# A minibinder for a type I restriction modification specificity protein

The target is the type I restriction modification DNA specificity domain-containing protein from Candidatus Mycoplasma haematobovis.

Target sequence: MGFAFQKNKYRDKGLPILRVTDIHNNKINSEKLVYFDPSDYPNNIEFALINIGDIFVSWIGTIGKVGWNQTNSSIYLKHGLFALIPNEELLNKRYLFHWLINNQEKINSTLVGVGAIPYLDINKFKKLIISLPSLSEQNSKDIR

Starting binder: EDYDEDDEDFDYDFLEKLMNKLKAAFKEDKIVMFVKPNGPKYMPLGIAVGGEIRMLPIELNDNLTLDDAIKQVEDFIKE

The predicted pose of the binder on its target:
Amino acid sequence: MGFAFQKNKYRDKGLPILRVTDIHNNKINSEKLVYFDPSDYPNNIEFALINIGDIFVSWIGTIGKVGWNQTNSSIYLKHGLFALIPNEELLNKRYLFHWLINNQEKINSTLVGVGAIPYLDINKFKKLIISLPSLSEQNSKDIR
Amino acid sequence: EDYDEDDEDFDYDFLEKLMNKLKAAFKEDKIVMFVKPNGPKYMPLGIAVGGEIRMLPIELNDNLTLDDAIKQVEDFIKE
Repeated sequence: MGFAFQKNKYRDKGLPILRVTDIHNNKINSEKLVYFDPSDYPNNIEFALINIGDIFVSWIGTIGKVGWNQTNSSIYLKHGLFALIPNEELLNKRYLFHWLINNQEKINSTLVGVGAIPYLDINKFKKLIISLPSLSEQNSKDIR
Repeated sequence: EDYDEDDEDFDYDFLEKLMNKLKAAFKEDKIVMFVKPNGPKYMPLGIAVGGEIRMLPIELNDNLTLDDAIKQVEDFIKE
């Protein structure tokens, strides 16, 4: 999902980039956002764009940070973040977000590898199991 | 920490096609979550099995076809 934005092309204005360091308390901290000029990246990078309310998780650097786009605008994910896109006919977005928050230690143990740069451990990730109650039950838990 | 890698090569057009084809092929509501690719190797899918979501990591490589991905999901559902 994320795109390899180059640090030497960061700007003070333009389209916003979400970095792992911008995730604080399960939300986007907008105080020190960096931006890019679309002309610097002529290829299609719209796959890295997330919408308002979309859920993201870090998988490199500081691993296991869970957040959602609570801002008023779309934002582009830097490499090291991924988005979770539920089929909302079956899986409520807010239920998924709260499940992730309530299970951060489990996610952390699933996502963390060892080495100079932490990364997703696919063997542990395969064993991740998320409870899937009926949509009606999910909606009643969405508030909590 | 900022991660700034210039060598990550990623076929976004193929990934978008893959997601769309999987959505079309499995509209019987077996795929409950897509994880947009976040690196070079895997696109994990959340599959509904017996009141749980289990993860199927679709391996991304230059030889992966859309039919290969569909088969991985079909095989996983049969388990």

Every structure and binding verdict here comes from computation rather than measurement.

## The loop after strand 1 and the N-terminal tail

In the first trial, N38→P in the binder strengthens predicted binding. N38 lies against target W59 and F82, whereas the proline only grazes target M1, which binder P37 now also contacts through packing. Since position 38 gives up contacts, I suspect the benefit comes from a stiffer loop. This variant becomes the incumbent.

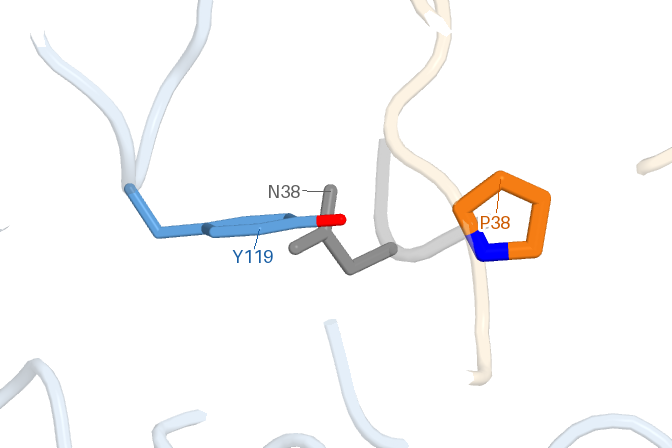
N38→P near target Y119, with the old binder overlaid on the new pose; in close-ups, old side chains are gray, new ones orange and target residues blue. In every panel, a dashed line is a polar contact in that particular model; the description keeps to bonds found in a majority of the models.

Per the model, binding after D7→E moves neither up nor down relative to the incumbent. Neither acid holds a lasting contact with the target from this tail position, so the extra methylene has little to act on. D7 stays.

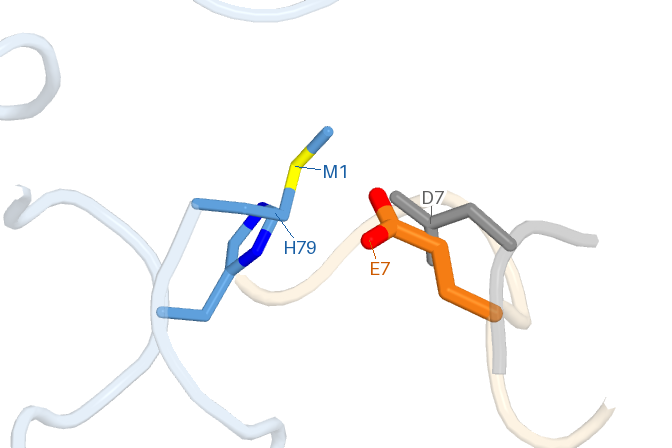
D7→E with target M1 and H79.

## The hydrophobic face of the strands

I'd call Y12→I + M33→N + P57→D a heavy loser for predicted binding. The model cannot place this variant reliably, so only the old contacts offer clues. Helix residue Y12 rests on target F47, M33 in strand 1 meets target L84, L91 and L96, and P57 in strand 3 meets target I122 and K126. Shrinking the aromatic and putting polar groups against greasy surfaces could each be costly. The set is dropped.

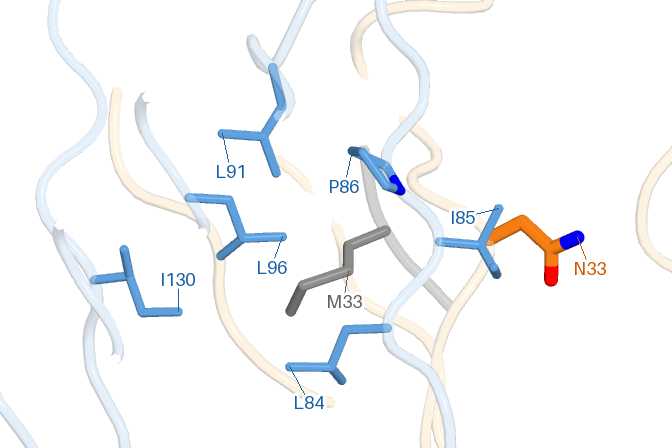
M33→N overlaid on the earlier pose, with target L84, L91 and L96.

Seemingly, the D4→L + V32→K + P44→T + I53→M variant has lower predicted affinity than the incumbent. K32 keeps strand 1's backbone hydrogen bond to target N87 and extends to target L91 and L132, but brings a charge near those leucines. T44 loses target L120, M53 loses target L132, and L4 finds no steady partner. Thinner hydrophobic packing may explain the decline, and none of the four is kept.

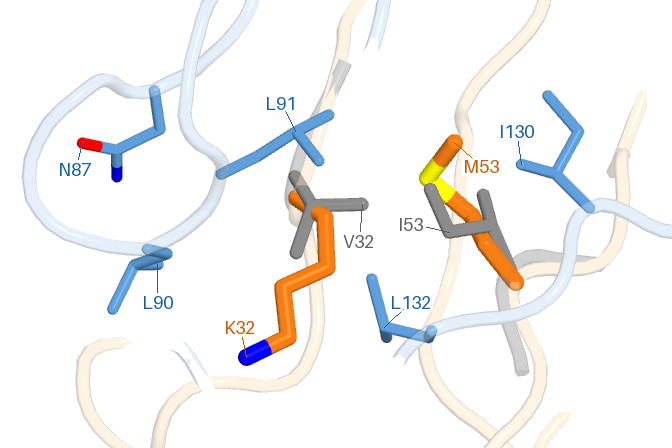
V32→K + I53→M with target N87, L90, L91, I130 and L132.

Benchmarked against the incumbent, V35→I + P37→M + P44→L + R54→T comes out lower for predicted binding. I35 adds target L84 and F125, and L44 trades target L120 for I122. However, residue 37 leaves target M1, G2 and F47 for L120, and T54 loses arginine's contact with target I129. Unchanged binder K36 also lets go of target F47 and L49. The interface seems to have shifted unfavorably, with no single culprit identifiable, and the incumbent stands.

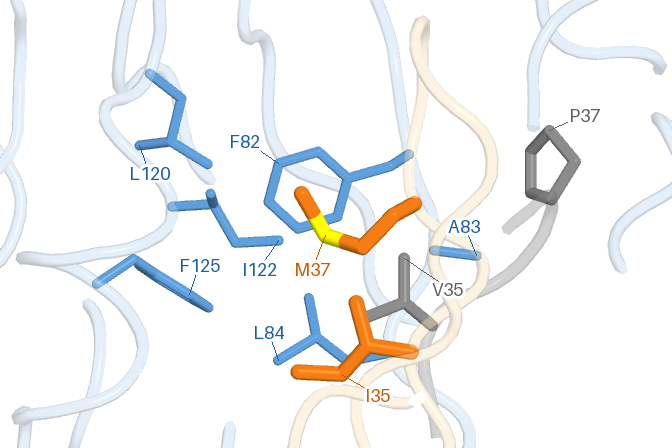
P37→M + V35→I with target F82, L84, L120 and F125, the old binder overlaid on the new pose.

Binding is modelled next for D7→E + K30→A + I53→D + R54→K, which hurts it badly and leaves no trustworthy complex. D7→E is neutral alone, K30 only brushes target L90, and R54→K keeps its charge. My main suspect is I53→D, since the isoleucine sits among target L91, I130 and L132, where burying a carboxylate should be expensive. The set is discarded.

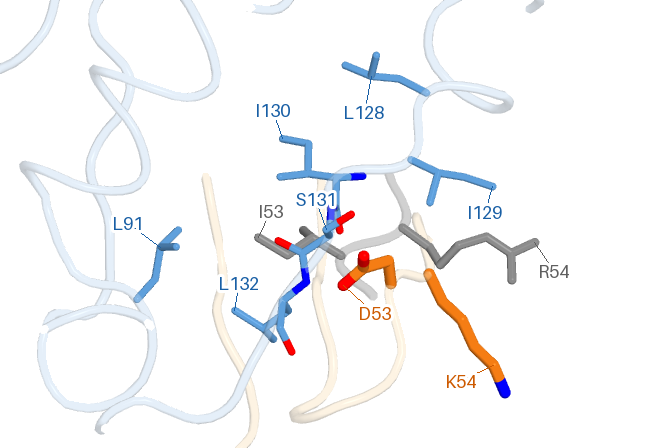
I53→D + R54→K overlaid on the earlier pose, with target L91, I129, I130 and L132.

## The end of strand 1

E1→K + I31→Y + V35→N + K36→Q in the binder sharply weakens predicted binding, and the docking becomes uncertain. E1 and I31 have little contact to lose. V35, though, touches target F82, while K36 lies along target F47 and hydrogen-bonds to the backbones of target L49 and A83. Asparagine is a poor partner for a phenyl ring and glutamine lacks lysine's reach and charge, so these two are plausible causes. Nothing carries forward.

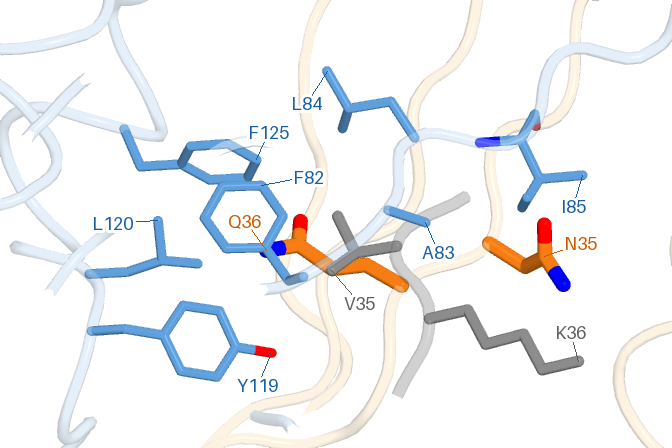
K36→Q + V35→N overlaid on the earlier pose, with target F82, A83, L84 and I85.

Per the model, V35→I alone leaves binding about level with the incumbent. Isoleucine keeps target F82 and adds L84 and F125, while binder K36 picks up target I85. There is evidently room for another methyl group, but extra contacts need not mean a better design. V35 stays.

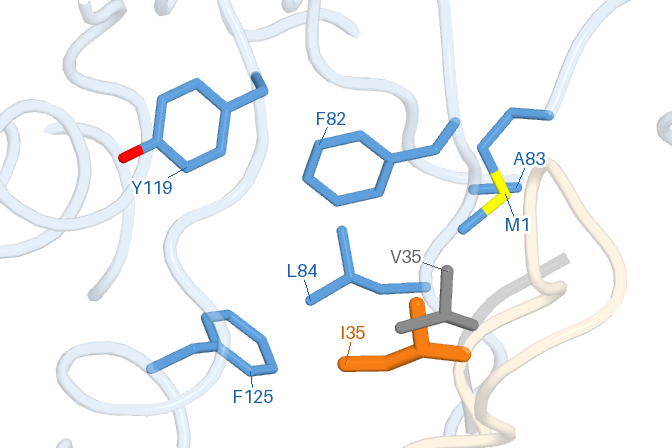
V35→I with target F82, L84 and F125.

I'd call V35→T + K36→R + E52→P a loser for predicted binding. Threonine has valine's shape, but its hydroxyl suits this patch less well, and it only skims target F82. R36 keeps the backbone bond to target A83 and touches I85, yet loses F47 and the L49 hydrogen bond. P52 still meets target I129, but neighboring binder G51 loses its backbone bond to target L132, perhaps because proline distorts the entry to strand 3. The incumbent holds.

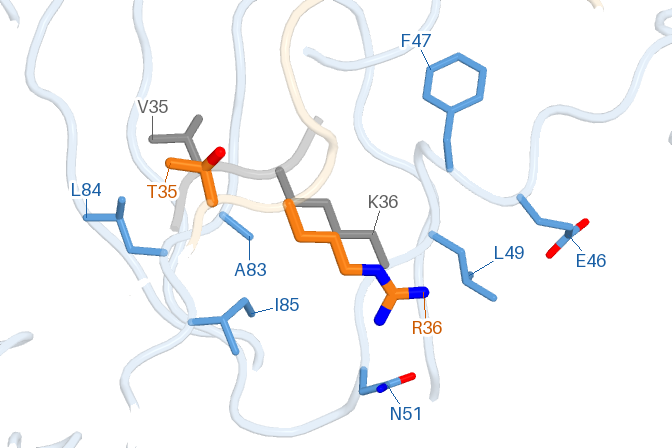
K36→R + V35→T with target F47, L49, A83 and I85.

The D4→N + Y12→K + K36→E variant's computed affinity is far lower than the incumbent's, and it has no dependable docked structure. D4 has just a glancing contact, but Y12 and K36 both lean on target F47. Position 12 loses its ring, and glutamate at 36 cannot donate a side-chain hydrogen bond to a backbone carbonyl as lysine can. Disturbing both sides of this patch probably explains the drop, and the set is rejected.

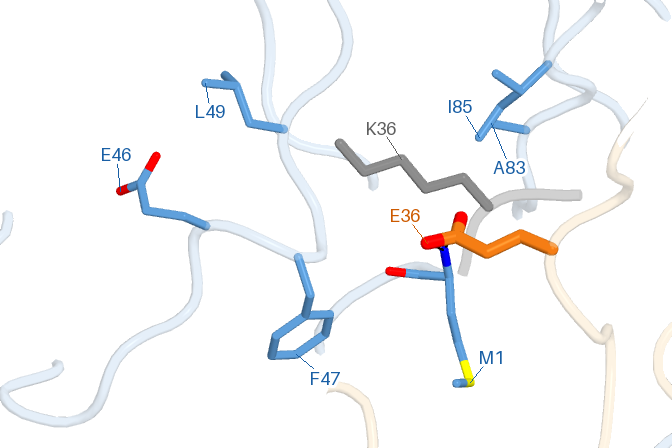
K36→E with target E46, F47, L49 and A83.

## Strand 3 and the loops

Against the incumbent, D7→Q + P38→S + G39→A + G51→A places far lower for predicted binding, with no convincing bound arrangement. P38 and G39 touch target M1 only lightly, but may set their loop's shape. G51 makes the backbone bond to target L132 just before strand 3. Glycine allows backbone angles that alanine disfavors, so loop geometry is a reasonable suspect. None of these mutations is retained.

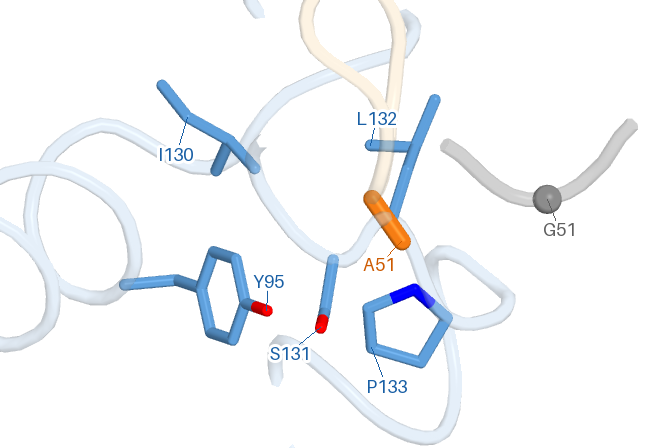
G51→A overlaid on the earlier pose, with target I130, S131 and L132.

Binding is modelled for D7→E + M33→L + I53→V + P57→A, which helps it. L33 keeps target L84 and exchanges L91 and L96 for P86. V53 loses target L91 but retains I130, L132 and the backbone bond to I130. A57 moves from target I122 and K126 to F125, and E7 now reaches target M1. Compact nonpolar side chains may let the strands settle more comfortably, although the credit cannot be divided. All four mutations enter the new incumbent.

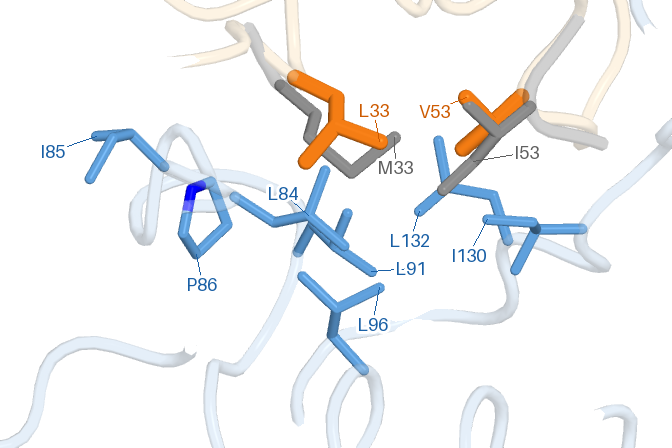
M33→L + I53→V with target L84, P86, I130 and L132.

E7→R + Y42→G + G51→A + E52→M in the binder greatly weakens predicted binding, leaving the complex too uncertain to interpret. Glycine at 42 removes a ring that covers target L120 and I122, and it could also loosen strand 2. The other mutations alter residues touching target M1, L132 and I129. G51→A again accompanies a collapse, which is suggestive but not proof. The incumbent is unchanged.

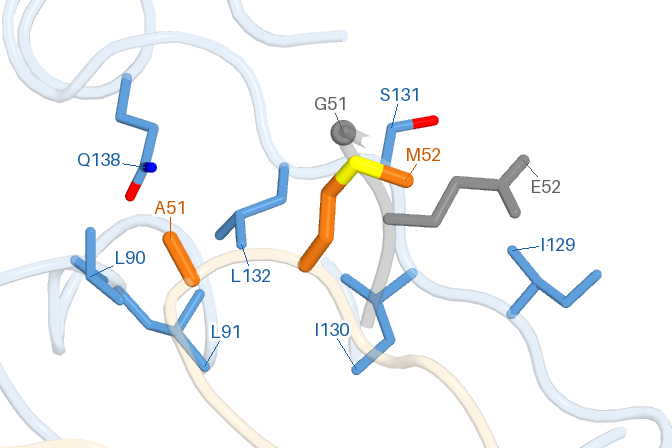
G51→A + E52→M overlaid on the earlier pose, with target I129, I130 and L132.

Per the model, binding after V35→I + P37→Q + E52→Q stays roughly where it is. I35 again adds target L84 and F125. Q37 abandons target M1, G2 and F47 for W59 and F82, while binder K36 takes over the backbone bond to target M1. Q52 keeps target I129, suggesting this contact needs no charge. Gains and losses may simply cancel, and the set is not adopted.

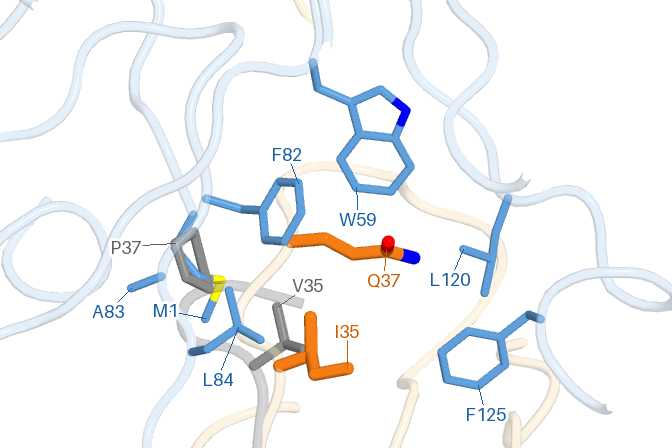
P37→Q + V35→I with target M1, W59, F82 and F125, the old binder overlaid on the new pose.

## The tail and the target's N-terminus

I'd call D2→E + Y3→T + E28→S neutral for predicted binding. T3 gives up tyrosine's contacts with target H79 and A116, and E2 merely brushes target Q6, so that aromatic seems dispensable here. S28 preserves the hydrogen bond to target N87, as one might expect for a bond made through the binder's backbone. The incumbent stays.

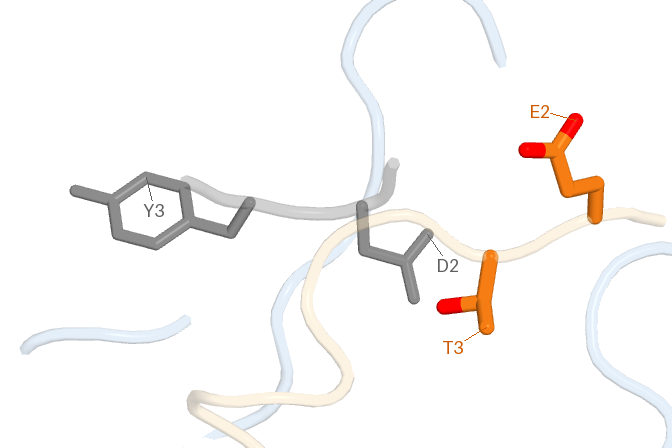
D2→E + Y3→T, the old binder overlaid on the new pose, with no target residue near enough to draw.

Seemingly, the F10→V + P37→M + A48→N variant has higher predicted affinity than the incumbent. M37 keeps the backbone bond to target M1 and the contacts with M1, G2 and F47, and adds F3, A48 and L77. In strand 2, N48 sits more firmly against target L132. V10 hardly meets the target, but binder D2 and E5 gain hydrogen bonds to target K7 and Q6, respectively.

Flexible methionine appears to fill a hydrophobic pocket here. In the earlier losing set it faces target L120 instead, so its value probably depends on the surrounding residues. This trio becomes the incumbent.

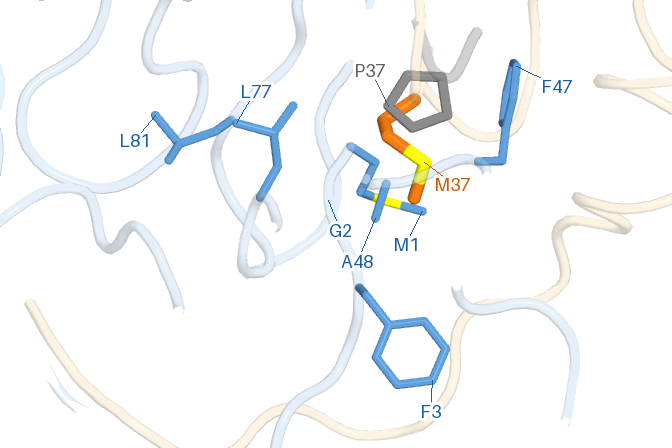
P37→M with target M1, F3, F47, A48 and L77.

Benchmarked against the incumbent, D4→H + E5→Q + N48→F + A57→V falls far lower for predicted binding. F48 still touches target L132, and V57 adds target I122 and K126 to F125. The tail, however, comes loose. H4 loses target Q6 and K7, Q5 loses target Q6 and H79, and unchanged binder D2 loses its hydrogen bonds to target K7 and Y10. Removing two negative charges near a basic patch is a plausible cause, though the bulkier strand residues may contribute. The set is dropped.

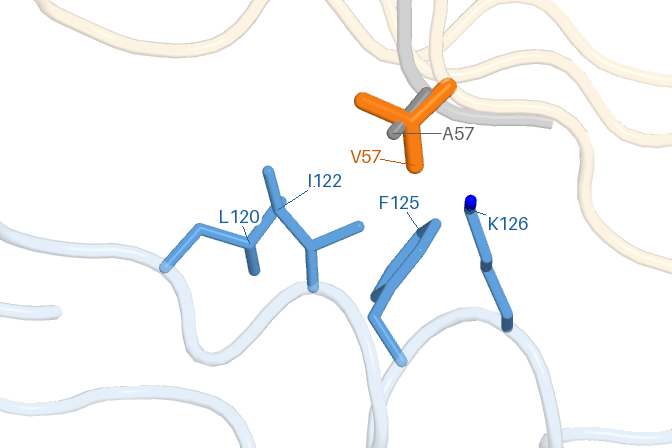
A57→V with target I122, F125 and K126.

## The interface as a whole

The best design carries D7→E + F10→V + M33→L + P37→M + N38→P + A48→N + I53→V + P57→A, and its predicted binding is far better than the starting binder's.

Final binder: EDYDEDEEDVDYDFLEKLMNKLKAAFKEDKIVLFVKMPGPKYMPLGINVGGEVRMLAIELNDNLTLDDAIKQVEDFIKE

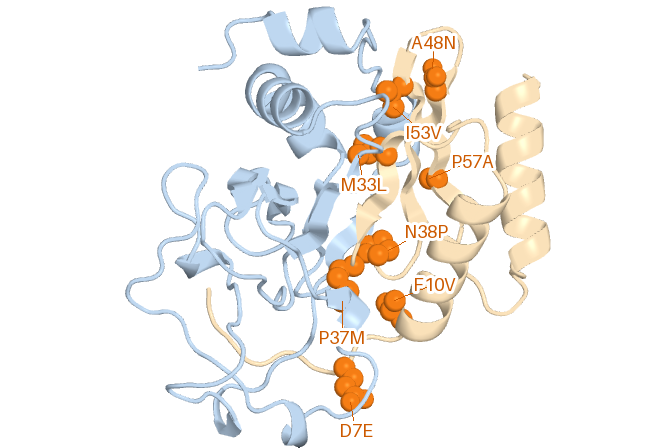
The final complex, with the target pale blue, the binder pale orange and side chains that differ from the start as orange spheres.

The predictions favor a binder that pairs with the target's backbone at two edges. Binder residues 32, 34 and 36 bond to target N87, I85 and A83, while binder 51 and 53 bond to target L132 and I130. Modest nonpolar side chains suit this face: leucine at 33, valine or isoleucine at 35, valine at 53 and alanine at 57. Binder Y42 and P44 cover target L120, I122 and F125.

Around target F47, the model prefers tyrosine at binder position 12, lysine at 36, and methionine at 37 when it can reach toward target F3 and L77. Proline at 38 is the only gain demonstrated by a single mutation. An acidic tail also looks useful, with binder D2 forming salt bridges to target R19 and K78, and D4 and E5 holding target Q6 and K7.

On this evidence, mostly from combined mutations, I'd avoid polar or charged residues at 33, 35, 53 and 57, replacing Y12, K36, Y42 or G51, and stripping the tail's negative charge. Added bulk alone is no guarantee of better predicted binding.